# Substitutions in a minibinder against a glutaredoxin domain-containing protein

A proline, flanked by a cysteine and a tyrosine at the start of a helix, marked the site on the target, a glutaredoxin domain-containing protein from an Actinomycetota bacterium. The binder was a helical minibinder of 94 residues. All structures and binding outcomes described here were computed, and none was measured.

Target sequence: MSDVTVYSTRLCPYCFQARRLLRRHGVEWEEHRLSRRSRERLAELSQGGRTFPQVLIDGRSVGGFAELRGLDRDGTLRQMLGRA

Starting binder sequence: DDGDGDDDGSEAARDRLYAELNRVLAAYMDALDAAEEAVAAAGGDDEELLEELRRLKRRYRRRLRRDERRVRRRYPRLYPEVRPGFAEARRILA

Here is the predicted structure of the unmutated complex.
Amino acid sequence: MSDVTVYSTRLCPYCFQARRLLRRHGVEWEEHRLSRRSRERLAELSQGGRTFPQVLIDGRSVGGFAELRGLDRDGTLRQMLGRA
Amino acid sequence: DDGDGDDDGSEAARDRLYAELNRVLAAYMDALDAAEEAVAAAGGDDEELLEELRRLKRRYRRRLRRDERRVRRRYPRLYPEVRPGFAEARRILA
């Protein structure tokens, strides 16, 4: 089972979408809420991301919701999550 | 009008709704971040900057109410899903 981490913030519709997407895959994740003023810290934690959310799978950043959605749509996300 | 047909509960309707919400909130977030950063850069007690922040929040509270009414009308099936986000936005803009 892959380790999934989500960095989120308040007032964040894309964070809602990311959570919904991850729930459809039946995975659990660790979620860390940061201040929207903490963009440099977010970039350090997410290997360069400056928008919310940022998603990591097994310690490796996949980017924000658009990137997560793209991986879902082409089937790559299921492979990364170990669901063959 | 409630029968506008945009909201059949589908993934496509949800995508349209969230794209609209993210567009609307990006403008609020950018302006709010800038105003809060200006207050912080001045030490947190500059009354002119605090009043500017309060005016911005009041303006966006009014726009948020208008946006929420529009979303509830156009996306009646999906609105309950995003209603907590509007409640959070109201608290932030209070």

In the starting model, Tyr18, Leu21, Asn22 and Leu25 of binder helix 1 gathered around that proline, target Pro13. Ala89 and Ile92 of binder helix 3 lay against target Leu11, and binder Asp15, Asp33 and Glu81 formed salt bridges with target Arg69, Arg36 and Arg20, respectively. Each mutant was made from, and compared with, the working design, meaning the best design up to that point.

## 1. Serine in place of Ala26 and leucine in place of Gly85

Predicted binding to the target, given serine in place of Ala26 and leucine in place of Gly85, rose sharply. In helix 3, Gly85 had only grazed target Leu11 and Phe16, whereas leucine rested against Pro13 and Phe16. Binder Pro84 and Glu88 also gained contacts with target Phe16 and Leu11, respectively. In helix 1, Ala26 had made no steady contact, and serine just reached target Arg36. The added nonpolar packing was a plausible cause, although neither substitution was tested alone. Both were carried forward.

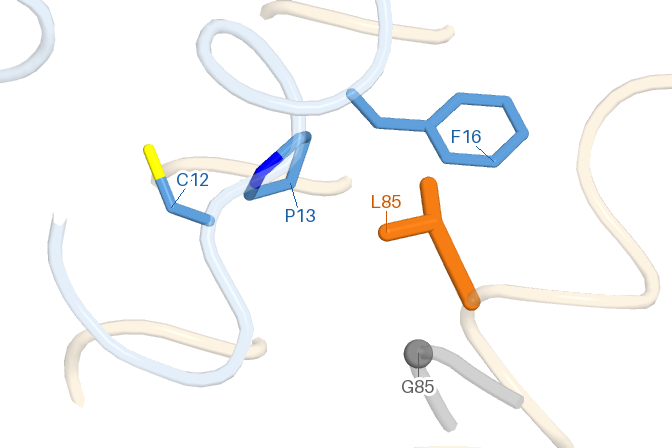
Leucine (orange) in place of binder Gly85 (gray), with target Cys12, Pro13 and Phe16 (blue). Dashes in these pictures mark polar contacts in a single prediction; the text goes by what most predictions agree on, which may be fewer bonds.

## 2. Phenylalanine in place of Leu25

Introducing phenylalanine in place of Leu25 increased the binder's predicted affinity for the target. Both side chains reached from helix 1 to target Leu11 and Pro13. With the partners unchanged, the broader aromatic ring probably covered this nonpolar patch more fully. Phe25 joined the working design.

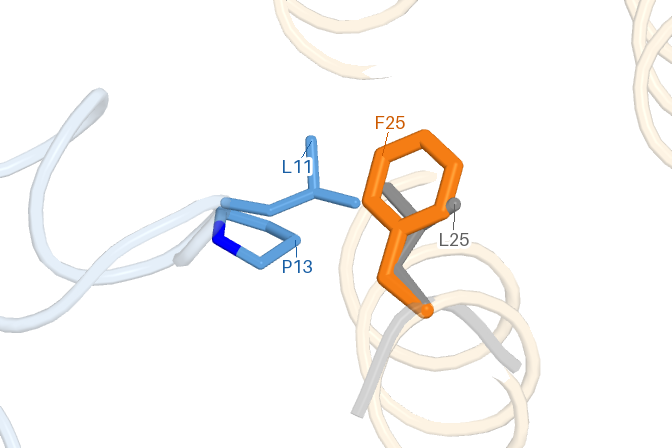
Phenylalanine in place of binder Leu25, with target Leu11 and Pro13.

## 3. Glutamate in place of Asp33

The form with glutamate in place of Asp33 was predicted to grip the target more tightly. In the working design, this helix 1 aspartate had formed a salt bridge with target Arg10 and leaned on Arg37. Glutamate preserved those contacts and added hydrogen bonds to target Ser35 and the backbone of Arg36. Its extra methylene apparently brought the same charge within reach of more of the loop. The substitution was kept.

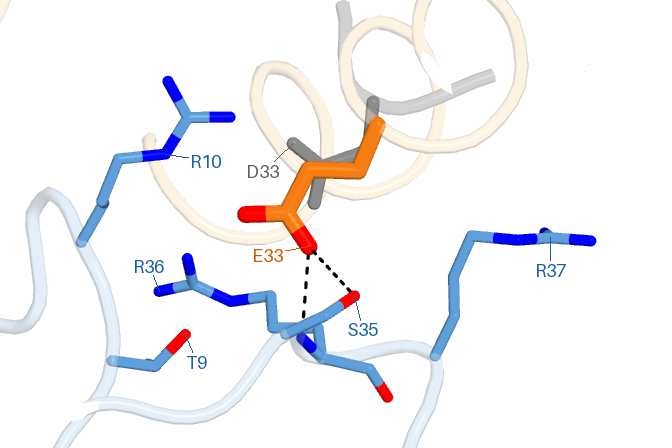
Glutamate in place of binder Asp33, with target Arg10, Ser35, Arg36 and Arg37.

## 4. Glutamine in place of Glu81

Computed binding, given glutamine in place of Glu81, stayed about level. The neutral amide in helix 3 still lay against target Arg20 but lost the salt bridge to it, which suggested that this charge pair contributed little overall. The working design retained Glu81.

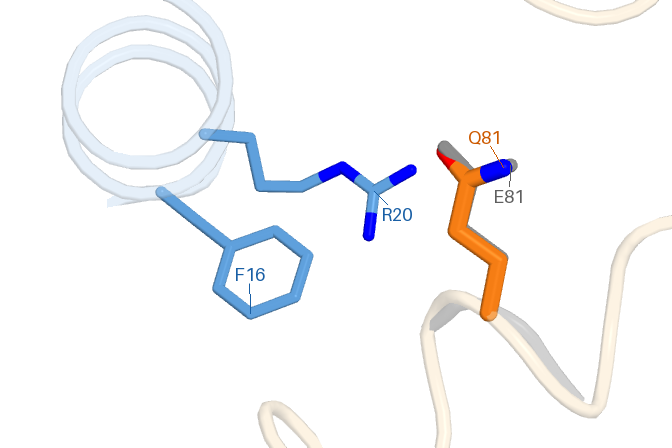
Glutamine in place of binder Glu81, with target Phe16 and Arg20.

## 5. Phenylalanine in place of Tyr18

Introducing phenylalanine in place of Tyr18 left the modelled affinity essentially unchanged. Either ring, projecting from helix 1, contacted target Pro13, Phe16 and Gln17, so the tyrosine hydroxyl appeared dispensable. The substitution was not adopted.

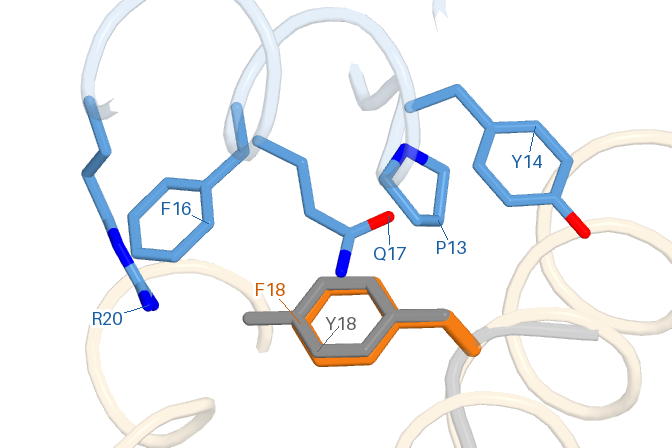
Phenylalanine in place of binder Tyr18, with target Pro13, Phe16 and Gln17.

## 6. Aspartate in place of Asn22

The form with aspartate in place of Asn22 was expected to hold the target about as tightly as before. Like the asparagine, it sat in helix 1 against target Tyr14. The new negative charge found no salt bridge despite the site's many arginines, and Asn22 stayed.

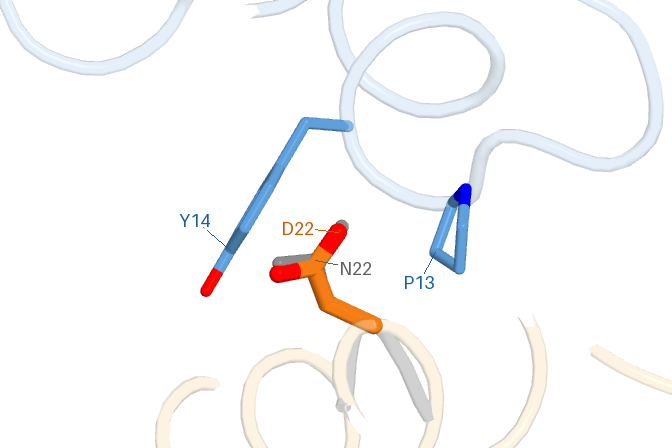
Aspartate in place of binder Asn22, with target Pro13 and Tyr14.

## 7. Glutamine in place of Tyr18

Predicted binding, given glutamine in place of Tyr18, dropped steeply. Glutamine kept the contact with target Gln17 and picked up Tyr14, but lost Pro13 and Phe16. Aromatic faces pack well against proline and other rings, and a flexible polar chain was probably a poor replacement on that surface. Tyr18 was retained.

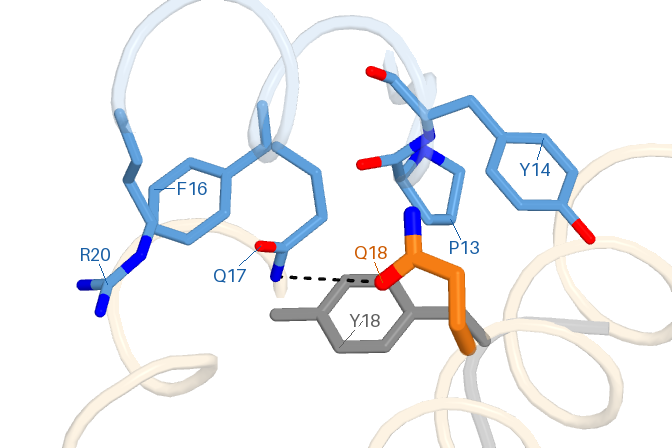
Glutamine in place of binder Tyr18, with target Pro13, Tyr14, Phe16 and Gln17.

## 8. Histidine in place of Tyr18 and lysine in place of Leu21

Introducing histidine in place of Tyr18 and lysine in place of Leu21 greatly decreased the computed affinity. Both original helix 1 residues had covered target Pro13, and the tyrosine had also met Phe16 and Gln17. The mutant could not be placed reliably on the target, so its contacts were unknown. A polar ring and a charge may have suited this nonpolar patch poorly, but their effects could not be separated. Neither was kept.

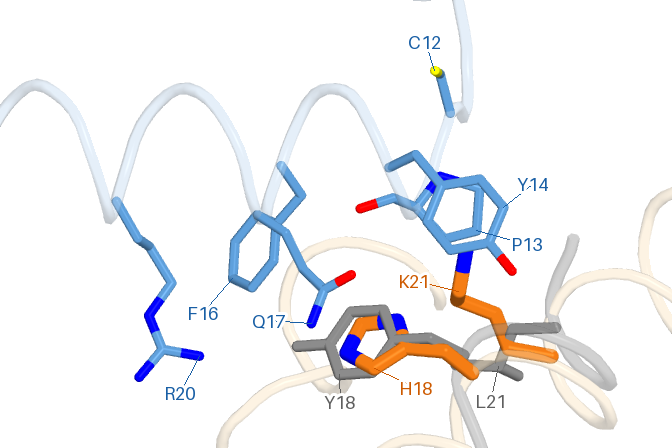
Histidine and lysine in place of binder Tyr18 and Leu21, overlaid on the working design's pose, with target Pro13, Tyr14, Phe16 and Gln17.

## 9. Phenylalanine in place of Leu85

The form with phenylalanine in place of Leu85 was predicted to grip the target less tightly. The ring met target Pro13 and Phe16 as leucine had, but binder Glu81, a turn away, no longer rested against target Arg20. The bulkier side chain may have nudged helix 3 out of position. Leu85 remained.

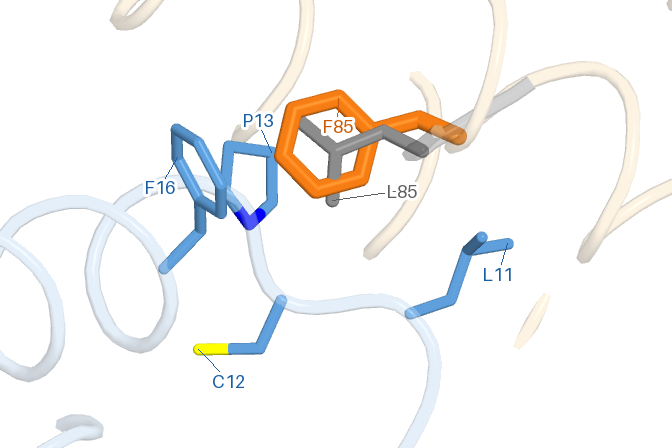
Phenylalanine in place of binder Leu85, with target Leu11, Pro13 and Phe16.

## 10. Tryptophan in place of Tyr18 and lysine in place of Glu88

Modelled binding, given tryptophan in place of Tyr18 and lysine in place of Glu88, fell sharply. Tryptophan kept the tyrosine's partners. In helix 3, lysine still touched target Leu11 but lacked the glutamate's hydrogen bond to its backbone. Packing was also lost between binder Glu81 and target Arg20 and between binder Ile92 and target Arg10, while binder Asn22 gained target Pro13. The larger ring, the charge reversal or both could have been responsible, and the pair was discarded.

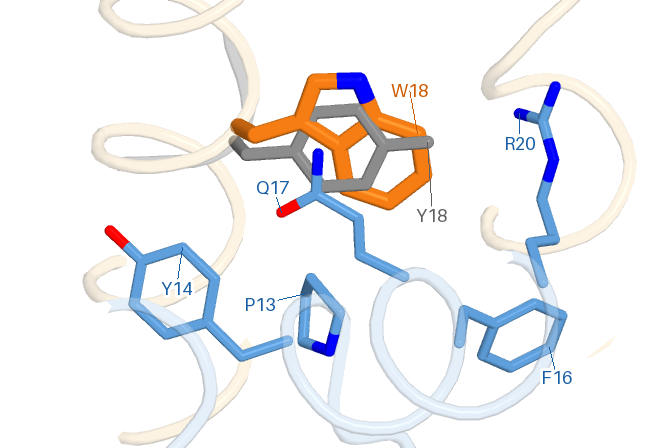
Tryptophan in place of binder Tyr18, with target Pro13, Phe16 and Gln17.

## 11. Arginine in place of Glu81 and valine in place of Ala89

Introducing arginine in place of Glu81 and valine in place of Ala89, both in helix 3, greatly decreased the predicted affinity. Arginine set a positive charge beside target Arg20 where a salt bridge had been, and valine met target Leu11 as alanine had. Binder Glu33 lost its salt bridge to target Arg10, and binder Glu88 its hydrogen bond to the target backbone, although binder Asn22 gained target Pro13. Charge repulsion and crowding by the branched valine were both possible causes. Neither substitution was adopted.

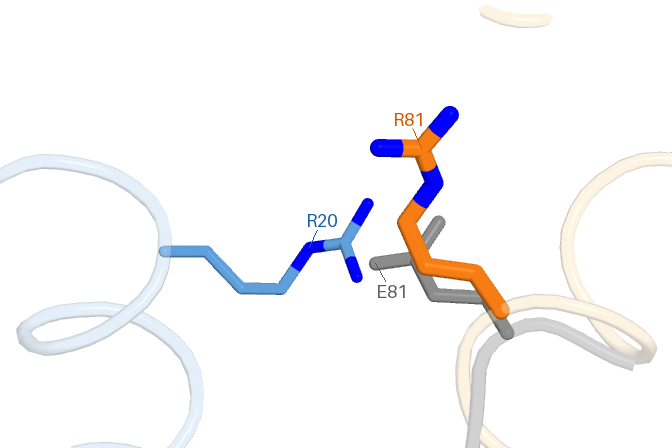
Arginine in place of binder Glu81, with target Arg20.

## 12. Histidine in place of Tyr18 and glutamine in place of Glu81

The form with histidine in place of Tyr18 and glutamine in place of Glu81 was expected to hold the target less tightly. Histidine reached target Pro13 and Gln17 but no longer Phe16, and glutamine made only a hydrogen bond to target Arg20. Because the glutamine alone had made little difference in mutant 4, the smaller, more polar ring was the likelier cause. The working design was unchanged.

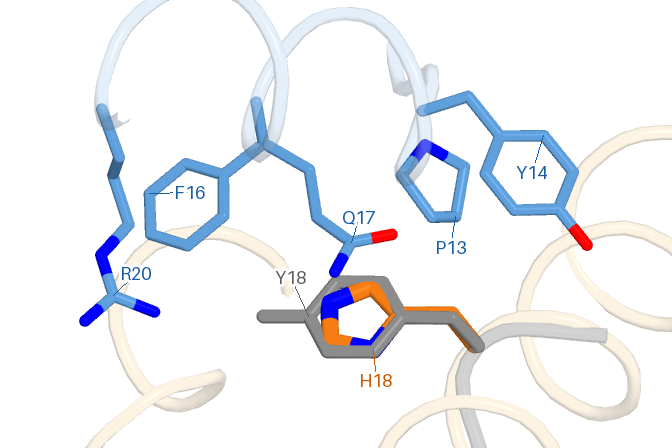
Histidine in place of binder Tyr18, with target Pro13, Phe16 and Gln17.

## 13. Proline in place of Ala34

Computed binding, given proline in place of Ala34, stayed roughly level. Both residues only brushed target Arg37 from helix 1. Proline often disturbs a helix, but it seemed to be tolerated at this peripheral position. Ala34 was retained.

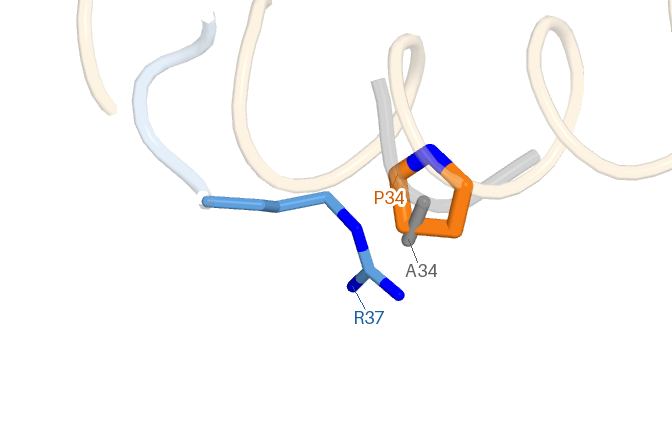
Proline in place of binder Ala34, with target Arg37.

## 14. Tryptophan in place of Glu81

Introducing tryptophan in place of Glu81 left the predicted affinity about the same. The indole lay against target Arg20 without the former salt bridge. As with glutamine, an uncharged side chain that maintained this contact appeared sufficient. The substitution was not carried forward.

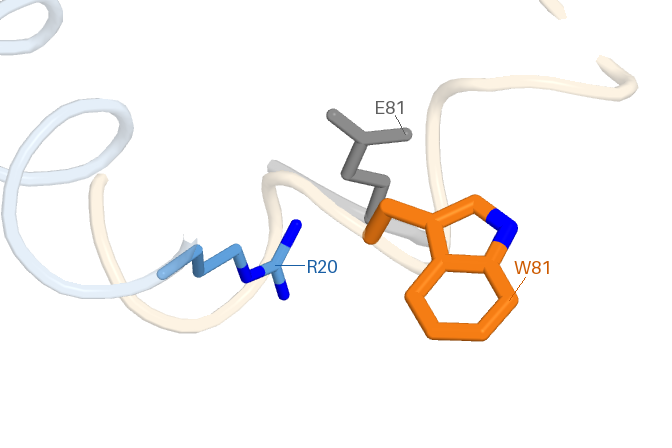
Tryptophan in place of binder Glu81, with target Arg20.

## 15. Phenylalanine in place of Tyr18 and proline in place of Leu32

The form with phenylalanine in place of Tyr18 and proline in place of Leu32 was predicted to grip the target far less tightly. Phenylalanine preserved the ring contacts, while proline lost the leucine's glancing contact with target Arg10. Binder Glu33 also lost its hydrogen bond to target Ser35, and binder Glu81 its packing against target Arg20. Phenylalanine alone had been neutral in mutant 5, which implicated the proline, perhaps through distortion of helix 1. Neither was kept.

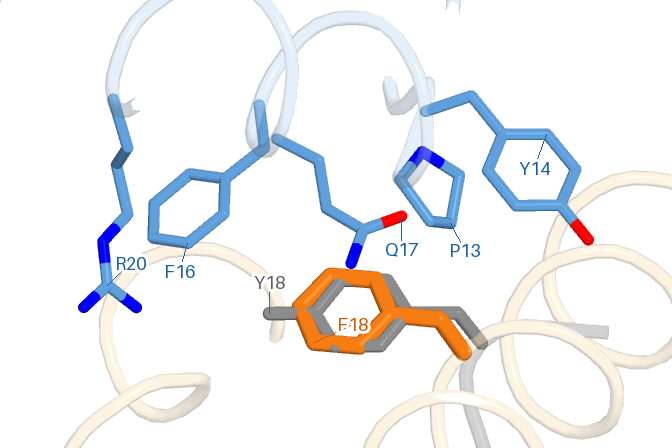
Phenylalanine in place of binder Tyr18, with target Pro13, Phe16 and Gln17.

## 16. Proline in place of Glu33

Modelled binding, given proline in place of Glu33, dropped. The salt bridge to target Arg10 and the hydrogen bonds to Ser35 and the Arg36 backbone disappeared, leaving faint contact with target Arg10 and Arg37. Loss of this polar network probably explained the decline, possibly along with strain in the helix. Glu33 stayed.

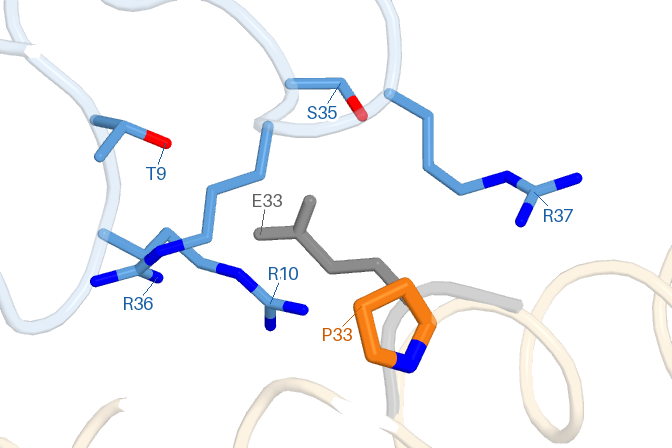
Proline in place of binder Glu33, with target Arg10, Ser35, Arg36 and Arg37.

## 17. Phenylalanine in place of Met29 and histidine in place of Glu81

Introducing phenylalanine in place of Met29 and histidine in place of Glu81 greatly decreased the computed affinity. In helix 1, phenylalanine met target Arg10, Leu11 and Arg36, as methionine had. Histidine lost the salt bridge and only skimmed target Phe16 and Arg20. That bridge had been dispensable before, so the contacts did not readily explain so large a drop. The rigid phenyl ring may have fitted less well than flexible methionine, but neither substitution was tested alone. Both were discarded.

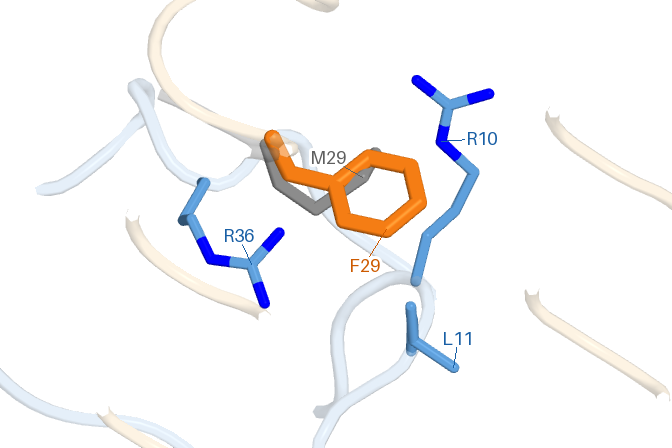
Phenylalanine in place of binder Met29, with target Arg10, Leu11 and Arg36.

## 18. Phenylalanine in place of Asn22

The form with phenylalanine in place of Asn22 was expected to grip the target about as tightly as the working design. The ring contacted target Tyr14, as asparagine and aspartate had, suggesting that this position was fairly indifferent to side-chain chemistry. Asn22 remained.

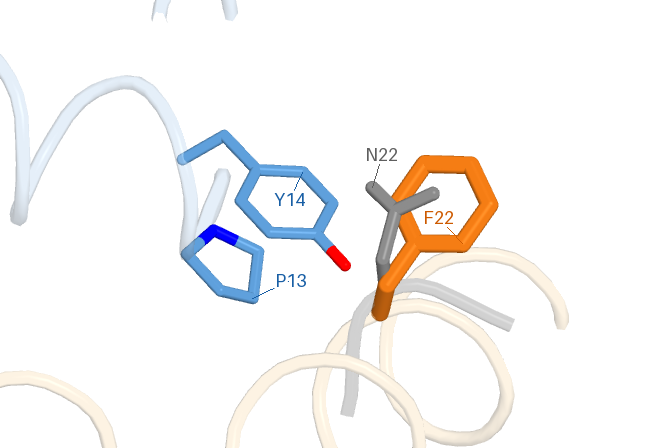
Phenylalanine in place of binder Asn22, with target Pro13 and Tyr14.

## The final design and what the predictions favored

The best design overall was mutant 3, which carried Phe25, Ser26, Glu33 and Leu85. Its predicted binding was far better than that of the starting binder, and its interface was modelled with confidence.

Final binder sequence: DDGDGDDDGSEAARDRLYAELNRVFSAYMDALEAAEEAVAAAGGDDEELLEELRRLKRRYRRRLRRDERRVRRRYPRLYPEVRPLFAEARRILA

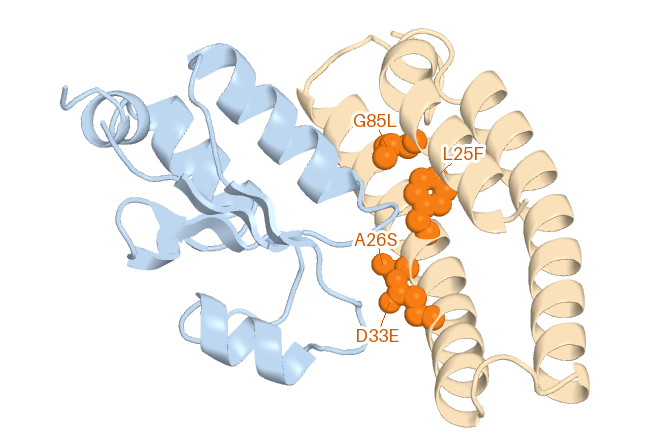
The final complex, with the target in pale blue, the binder in pale orange and the side chains that differ from the start as orange spheres.

The predictions favored a closely fitted nonpolar cover over target Leu11, Pro13 and Phe16. On the binder, this meant tyrosine or phenylalanine at position 18, phenylalanine rather than leucine at 25, and leucine rather than phenylalanine at 85. Binder Leu21, Met29, Glu88 and Ala89 also lined this patch, but were changed only in pairs, so their individual requirements remained uncertain.

Around the patch, acidic binder residues met the target's arginines. The clearest preference was for glutamate at binder position 33, long enough to reach both target Arg10 and the loop from Ser35 to Arg37. Binder position 81 accepted glutamine or tryptophan, and position 22 accepted aspartate or phenylalanine, without predicted gain.

The predictions argued against glutamine, and probably histidine, at binder position 18, and against proline at 33 and probably 32, though not at 34. They also suggested caution with added positive charge facing this arginine-rich site: every mutant with a new lysine or arginine, at binder position 21, 81 or 88, was predicted to bind far more weakly, although each carried a second substitution.